The target was a BPM/SPOP BACK domain-containing protein from Bilateria.

Target sequence: MDLLVAADKYGLERLKAMCEKAVSSNLCEVNAAEVLVLADMHSAHQLKSLALKYICGHASAVKETAGWQNMIRRHPALALEVSTELLARATFPAPPLPVKRMTNE

Starting minibinder sequence: MSRRERLERRARALNRAARRGNERPQRYLRVLRRLYAQRDAYRRAGLAGSPRGRYIQRQIAYYERQYAKANAPFIRALDAFLEVIEELERL

Here is the predicted structure of the unmutated complex.
């Protein structure tokens, strides 16, 4: 909401219109990588965060899309942001295993 | 080590490899961005067919090939990383 207001106020009308279209029609597996690139390009921080979270929750499907393939070729630094978030999410659920230290004396 | 710990260590290593594999292609991307701006300026001026306009197009073709070769290790590391992440999610 606040991002759309800021975009309208400072002549980011294309971004505002595209954000409205994306919200009204579908952030989905097919378009998520393209939305992430667009949001990053226009400094739409809340939309970027939403797209990043969506991709990380649907990574298996999103990685097969043309938008993803284009992103890893043309925006590899953004692809690294995604991979870093995926790594963080994958490593949080693992509990420590304290018994390993003492087990074999 | 547990299977989870082995996979986590591998994911971290592959993410580091992807980060390293991104460094070399960034130089080529910077050159290409400058060349694309020059091409666009020449197109707006109606000079795309001029000797310099054609030279710019040849430079773009060369650097696109160099970028693709340099970026392939990054793409391979990222693909392997995603496979490990997928396996971790199934544990």
């Amino acid at each position: 909401m606040d991002l759309l207001v800021a975009a309208d106020k400072y002549g980011l009308e294309r971004l505002k219109a595209m954000c409205e279209k994306a919200v009204s029609s579908n952030l989905c597996e097919v378009n998520a990588a393209e939305v992430l690139v667009l949001a990053d390009m226009h400094s739409a921080h809340q939309l970027k965060s939403l797209a990043l979270k969506y991709i990380c929750g649907h990574a298996s499907a999103v990685k097969e899309t043309a938008g993803w393939q284009n992103m890893i070729r043309r925006h590899p630094a953004l692809a690294l942001e995604v991979s870093t978030e995926l790594l963080a999410r994958a490593t949080f659920p693992a509990p420590p295993l304290p018994v390993k230290r003492m087990t074999n004396e | 080590m547990s299977r989870r710990e082995r996979l986590e260590r591998r994911a971290r290593a592959l993410n580091r490899a992807a980060r390293r594999g991104n460094e070399r292609p960034q130089r080529y991307l910077r050159v290409l961005r400058r060349l694309y701006a020059q091409r666009d300026a020449y197109r707006r001026a109606g000079l795309a067919g001029s000797p310099r306009g054609r030279y710019i197009q040849r430079q773009i073709a060369y650097y696109e090939r160099q970028y693709a070769k340099a970026n392939a290790p990054f793409i391979r590391a990222l693909d392997a990383f995603l496979e490990v992440i997928e396996e971790l999610e199934r544990l």

All structures and binding effects described here, however plausible, were computed and not measured.

The first step was p.Asn71Phe, and the modeled complex suggested that it greatly loosened binding relative to the starting design. In the binder's second helix, Asn71 had only grazed target Ile72 and Arg73. With phenylalanine there, the binder could not be placed reliably on the target, so no new contacts could be read. A rigid aromatic ring may have been too bulky for a site that had held a small amide. The starting design remained the parent sequence.

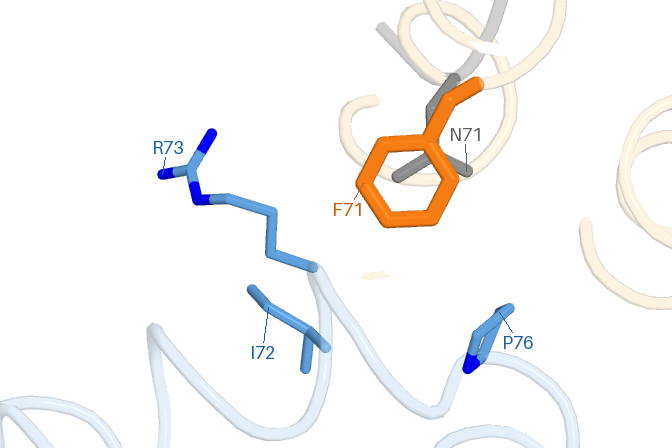
The site of p.Asn71Phe, with the old side chain in gray, the new one in orange, and target Ile72, Arg73 and Pro76 in blue. In every panel, a dashed line is a polar contact in that particular model; the text counts only contacts that most of the models share.

With p.Tyr62Trp + p.Gln66Lys in place, the binder was predicted to bind better than the parent sequence. Both positions lay in the second helix, and neither touched the target consistently before or after, so the contacts did not explain the gain. A larger ring and an added positive charge could have altered the binder's own packing or electrostatics, but neither replacement could be credited separately. Both were carried forward.

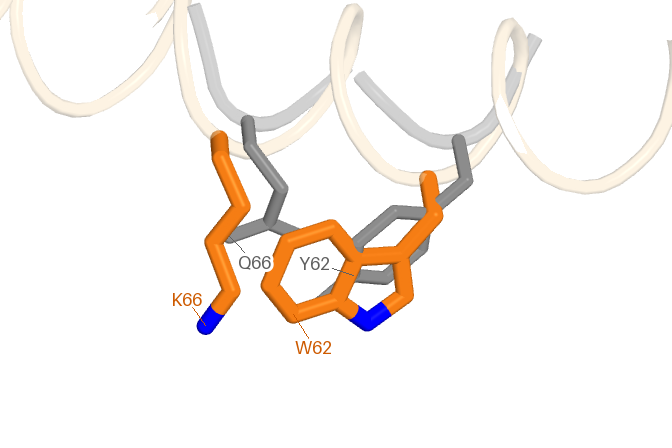
The replacements p.Tyr62Trp + p.Gln66Lys, with no target residue near enough to be drawn.

The next replacement, p.Glu8Ile, rendered the binder more potent in the prediction. Glu8, in the first helix, had rested against target Thr91, whereas isoleucine brushed target Leu87, Ala90 and Thr91. Elsewhere, binder Arg4 gained a hydrogen bond to the backbone of target Ala90. Binder Asn15 gave up its packing against target Leu87 but settled against target Ser83 and formed a hydrogen bond to target Thr84. Removing a carboxylate from beside a largely nonpolar patch may have let the helix seat more favorably, even though the isoleucine itself made only light contact. Ile8 joined the parent sequence.

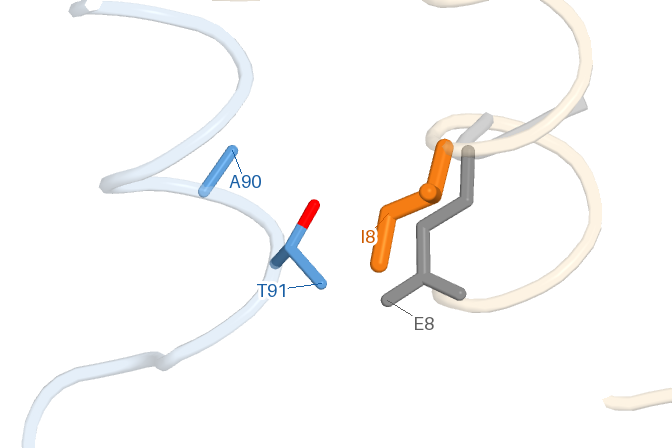
The site of p.Glu8Ile beside target Ala90 and Thr91, with the old binder laid onto the new pose.

For this binder, p.Asn15Leu + p.Asn71Phe was predicted to hinder binding severely. In the first helix, Asn15 had formed hydrogen bonds with target Ser83 and Thr84. Leucine still lay against both residues, but its hydrocarbon side chain could not bond to their hydroxyl groups. Phe71 pressed against target Arg73 and Pro76. The lost hydrogen bonds were a plausible cost, but Phe71 had already fared badly alone, so the leucine's share was uncertain. Neither replacement was kept.

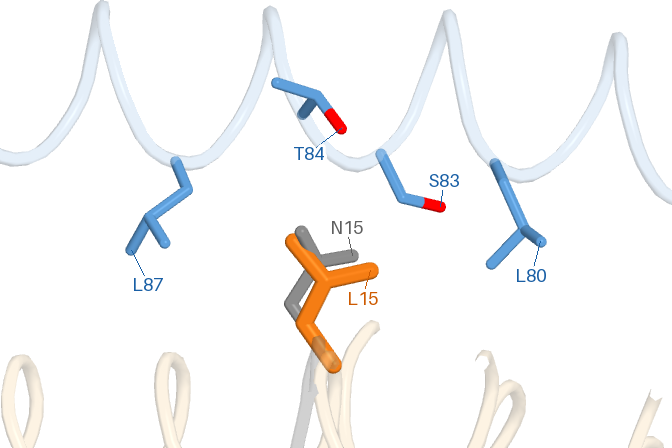
The p.Asn15Leu replacement with target Leu80, Ser83, Thr84 and Leu87.

With p.Asn71Phe + p.Glu87Gln installed, the design was expected to be an inferior binder to the parent sequence. The ring at position 71 again lay against target Arg73 and Pro76, making firmer contact than the asparagine had. Binder position 87, near the end of the second helix, had no lasting contact with the target as either acid or amide. The earlier results made phenylalanine the likelier cause, although this pair did not isolate it. The parent sequence was unchanged.

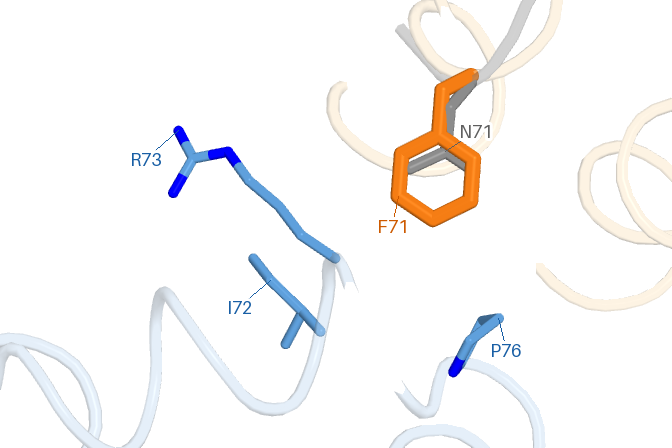
The p.Asn71Phe replacement with target Ile72, Arg73 and Pro76.

The computed outcome of p.Arg9Ala + p.Asn71Phe was a loss of binding. Neither arginine nor alanine at position 9, in the first helix, engaged the target, while Phe71 now met target Ile72, Arg73 and Pro76. Every variant carrying this phenylalanine had fallen below its parent, whatever accompanied it. More contact was evidently not enough, perhaps because accommodating the ring disturbed the fit of the surrounding helix. This pair was also set aside.

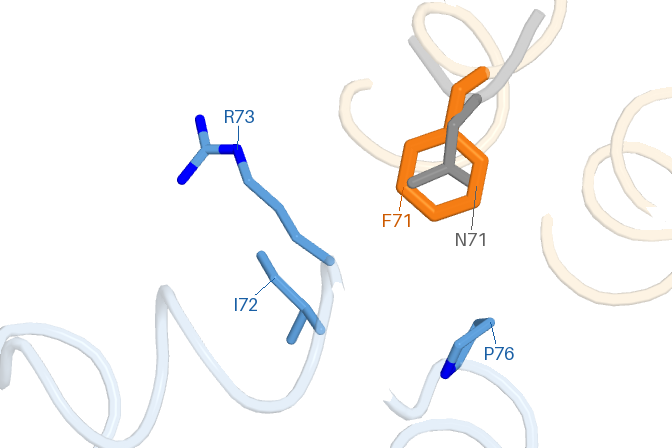
Target Ile72, Arg73 and Pro76 around the p.Asn71Phe replacement.

The modeled complex suggested that p.Pro25Ala tightened binding relative to the parent sequence. Position 25, in the first helix, made no regular contact with the target in either form, and the changes appeared elsewhere. Binder Asn22 came to rest against target Ala77 and formed a hydrogen bond to its backbone, while binder Asn71 gained a hydrogen bond to the backbone of target Ile72. Proline lacks a backbone amide hydrogen and tends to distort helices, whereas alanine favors them. A more regular helix may therefore have brought these polar groups into register. Ala25 was carried forward.

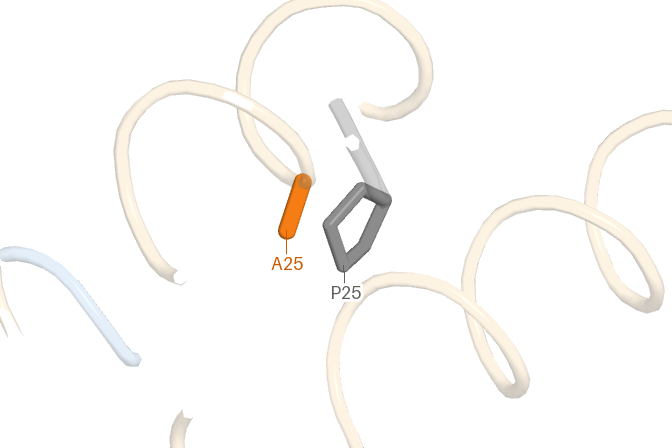
The p.Pro25Ala replacement, with no target residue close enough to be drawn.

With p.Phe74Tyr + p.Glu89Ala in place, the binder was predicted to bind far worse. Phe74, in the second helix, had lain on a nonpolar patch formed by target Pro76, Ala79 and Leu80. Tyrosine kept Pro76 but left the other two, instead touching target Ile72 and forming a hydrogen bond to its backbone. Binder Asn71 lost its own bond to that backbone, binder Asn22 shifted its bond from target Ala77 to Pro76, and binder Gln26 moved against both of those residues. Farther along the second helix, Ala89 lacked the faint contact that Glu89 had made with target Ser60. The added hydroxyl may have pulled the ring off its patch, but the two effects could not be separated. Both replacements were dropped.

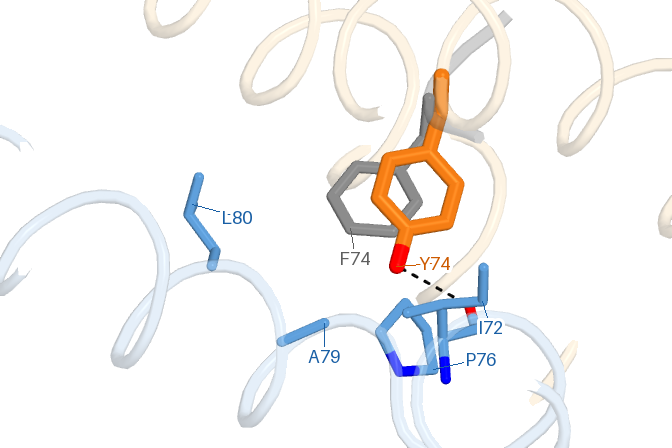
The p.Phe74Tyr replacement with target Ile72, Pro76, Ala79 and Leu80.

In the model, p.Leu29Pro rendered the binder less potent. Leu29, in the first helix, had leaned on target Pro76, and proline did not maintain that contact. Binder Asn22 lost its hold on target Ala77, and binder Tyr67 lost its hydrogen bond to the backbone of target Arg73, although binder Phe74 gained contact with target Ile72. The loss of a nonpolar side chain, strain in the helix, or both could have been responsible. Leu29 stayed in the parent sequence.

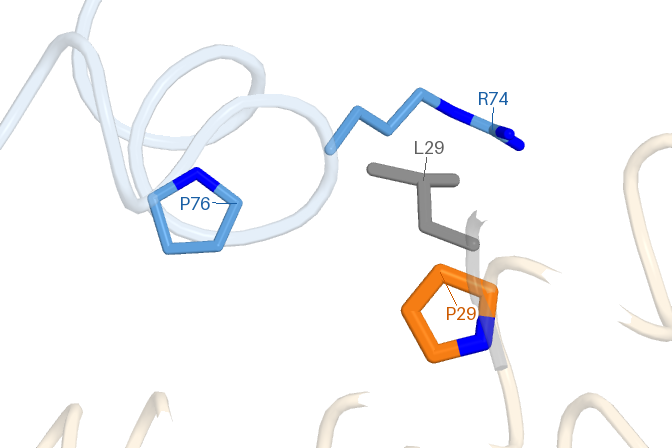
The p.Leu29Pro replacement with target Arg74 and Pro76.

For this binder, p.Phe81Glu + p.Leu88Phe hindered predicted binding by a wide margin. Phe81, in the second helix, had spanned target Ser83, Leu86 and Leu87. Glutamate formed a hydrogen bond to the serine but abandoned both leucines. Phe88 made firmer contact with target Ala90 than Leu88 had, and binder Ile8 also closed on that residue. However, binder Asn15 lost its packing against target Ser83, binder Arg19 lost its bond to target Thr84, and binder Asn22 switched its bond from target Ala77 to Pro76. Placing a charge where a ring had covered two leucines was the likelier cost, though it was not tested alone. The pair was not retained.

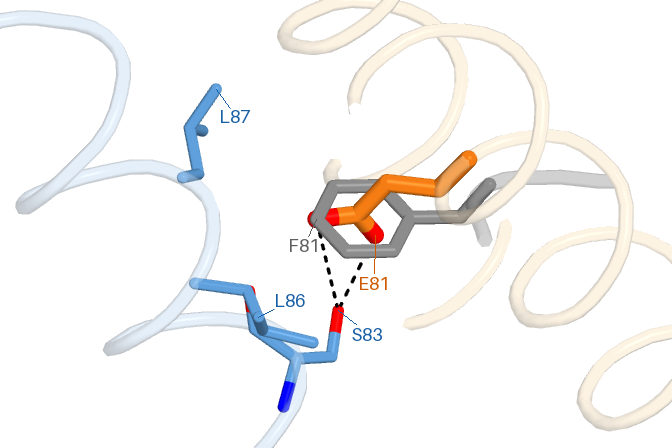
The p.Phe81Glu replacement with target Ser83, Leu86 and Leu87.

With p.Asn15Lys installed, the binder was expected to be inferior to the parent sequence. Asn15 had bonded to both target Ser83 and Thr84 and, in this parent, also lay against target Leu87. Lysine touched the serine and threonine but bonded only to Thr84. Binder Arg19 lost its own bond to that threonine and binder Asn22 left target Ala77, while binder Phe74 picked up target Ile72. Together with the leucine variant, this suggested that the two hydroxyls were best served by a compact amide able to both donate and accept hydrogen bonds. Asn15 was kept.

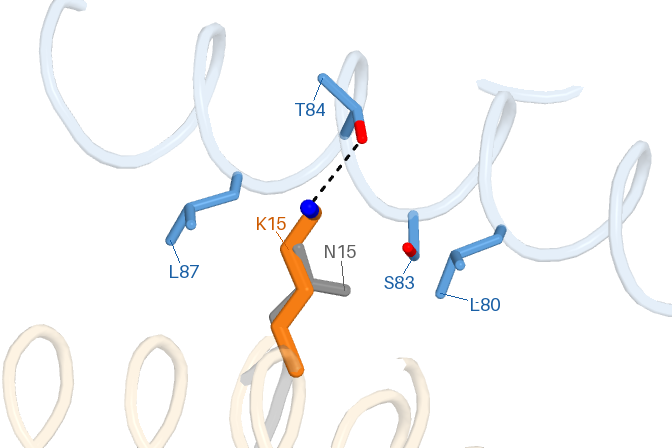
The p.Asn15Lys replacement with target Leu80, Ser83, Thr84 and Leu87.

The predicted outcome of p.Leu82Lys was a large loss of binding. Leu82, in the second helix, had nestled against target Lys63 and Trp68. The variant gave no dependable bound arrangement, so its contacts were unknown. Leucine suited the tryptophan ring and the hydrocarbon stem of the target lysine, whereas a second lysine would probably have brought like charges together at a partly buried site. The parent sequence stood.

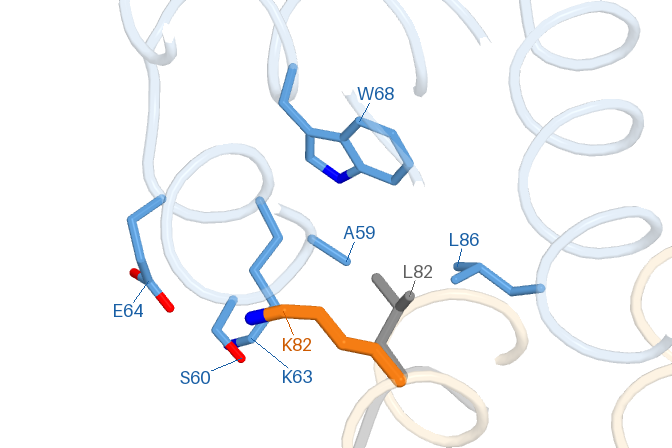
The p.Leu82Lys variant laid onto the earlier design's pose, with target Ala59, Ser60, Lys63, Glu64, Trp68 and Leu86.

The modeled complex suggested that p.Glu83Tyr left binding essentially unchanged. Glu83, in the second helix, had formed a salt bridge with target Lys63, whereas tyrosine found no stable partner on the target. The bridge thus appeared dispensable, possibly because binder Glu86 also paired with that lysine, and because exposed ion pairs often contribute little in water. With no gain to offer, the replacement was not adopted.

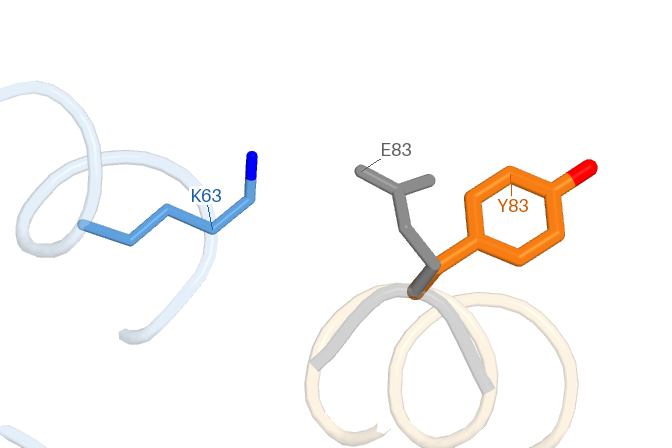
The p.Glu83Tyr replacement with target Lys63.

With p.Leu78Met in place, the binder was predicted to bind about as well as the parent sequence. Leu78, in the second helix, had rested on target Ile72. The longer, more flexible methionine reached target Trp68, Ala79 and Ser83 instead, while binder Phe74 took up contact with Ile72. One nonpolar arrangement seemed to have been traded for another of similar value, and Leu78 remained.

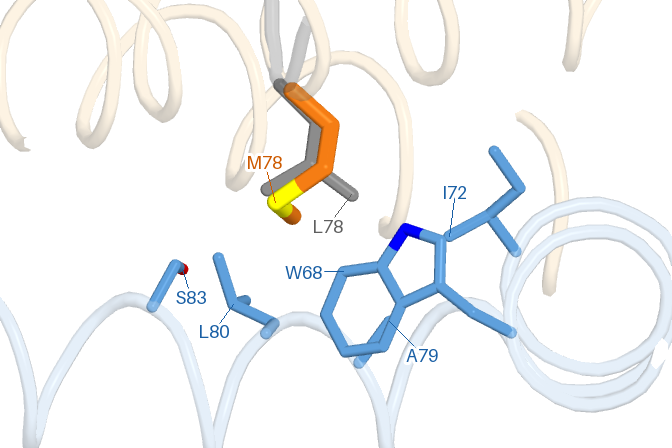
The p.Leu78Met replacement with target Trp68, Ile72, Ala79, Leu80 and Ser83.

The replacement p.Phe81Leu rendered the binder less potent by prediction. Leucine kept the contact with target Ser83 but, like glutamate before it, missed target Leu86 and Leu87. Binder Asn15 lost its packing against Ser83 and its bond to target Thr84. Binder Asn22 again moved its bond from target Ala77 to Pro76, and binder Gln26 settled against both. Since this replacement was made alone and remained nonpolar, it implied that the site needed the reach and breadth of the ring as well as hydrophobicity. Phe81 was retained.

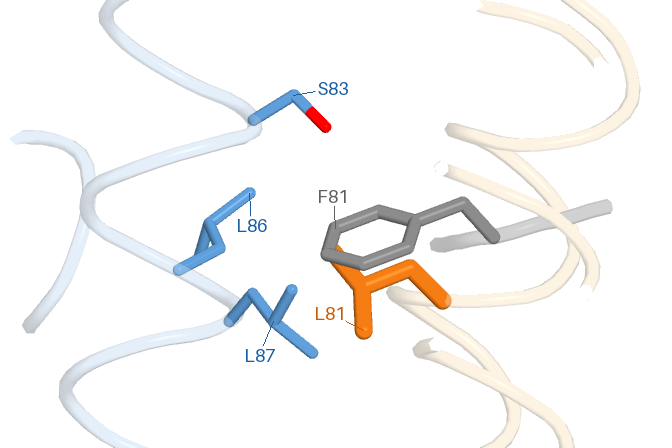
The p.Phe81Leu replacement with target Ser83, Leu86 and Leu87.

For this binder, p.Leu29Ala was computed to hinder binding. Alanine did not reach target Pro76, and the wider changes matched those seen with proline: binder Asn22 left target Ala77, binder Tyr67 lost its bond to the backbone of target Arg73, and binder Phe74 gained target Ile72. Because alanine is well suited to helices, the shared loss pointed to the missing leucine side chain more than to backbone strain. The replacement was not kept.

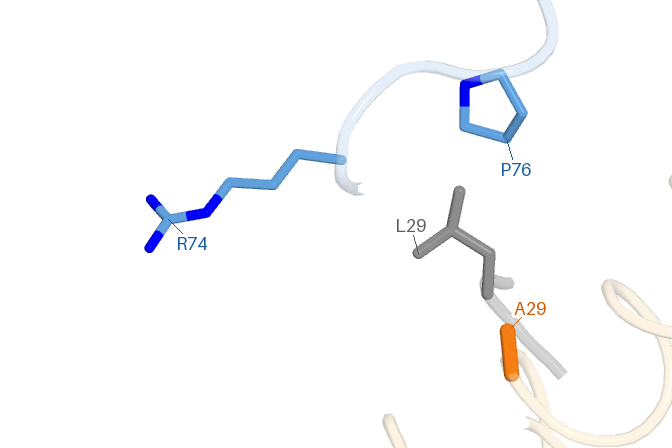
The p.Leu29Ala replacement with target Arg74 and Pro76.

The best design overall was therefore the one carrying p.Glu8Ile + p.Pro25Ala + p.Tyr62Trp + p.Gln66Lys. It was predicted to bind far better than the starting design, and its interface was modeled with confidence.

Final sequence: MSRRERLIRRARALNRAARRGNERAQRYLRVLRRLYAQRDAYRRAGLAGSPRGRYIQRQIAWYERKYAKANAPFIRALDAFLEVIEELERL

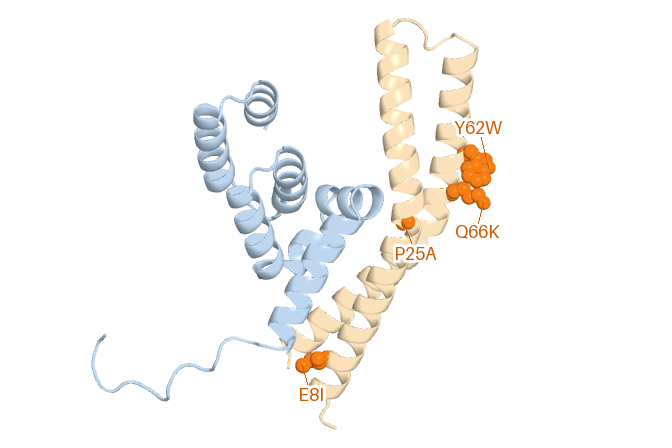
The whole final complex, with the target in pale blue, the binder in pale orange, and the side chains that differ from the start as orange spheres.

The predictions favored a binder that covered the target's nonpolar helical surface with closely fitted side chains. They called for a broad ring at binder position 81 across target Ser83, Leu86 and Leu87, and for leucines at position 82 against target Lys63 and Trp68 and at position 29 against target Pro76. Phenylalanine appeared to suit position 74, over target Pro76, Ala79 and Leu80, while position 78 accepted leucine or methionine. Isoleucine was preferred to glutamate at position 8.

The favored polar contacts came from compact amides: binder Asn15 with target Ser83 and Thr84, and binder Asn22 and Asn71 with the target backbone at Ala77 and Ile72. Alanine in place of proline at position 25 seemed to support those backbone bonds from a distance. Trp62 and Lys66 helped as a pair for reasons the contacts left open, and the salt bridge from binder Glu83 appeared optional. The predictions argued against phenylalanine at 71, lysine at 15 or 82, and smaller side chains at 29 or 81. Less certainly, because they were tried only in pairs, they also disfavored leucine at 15, tyrosine at 74 and glutamate at 81.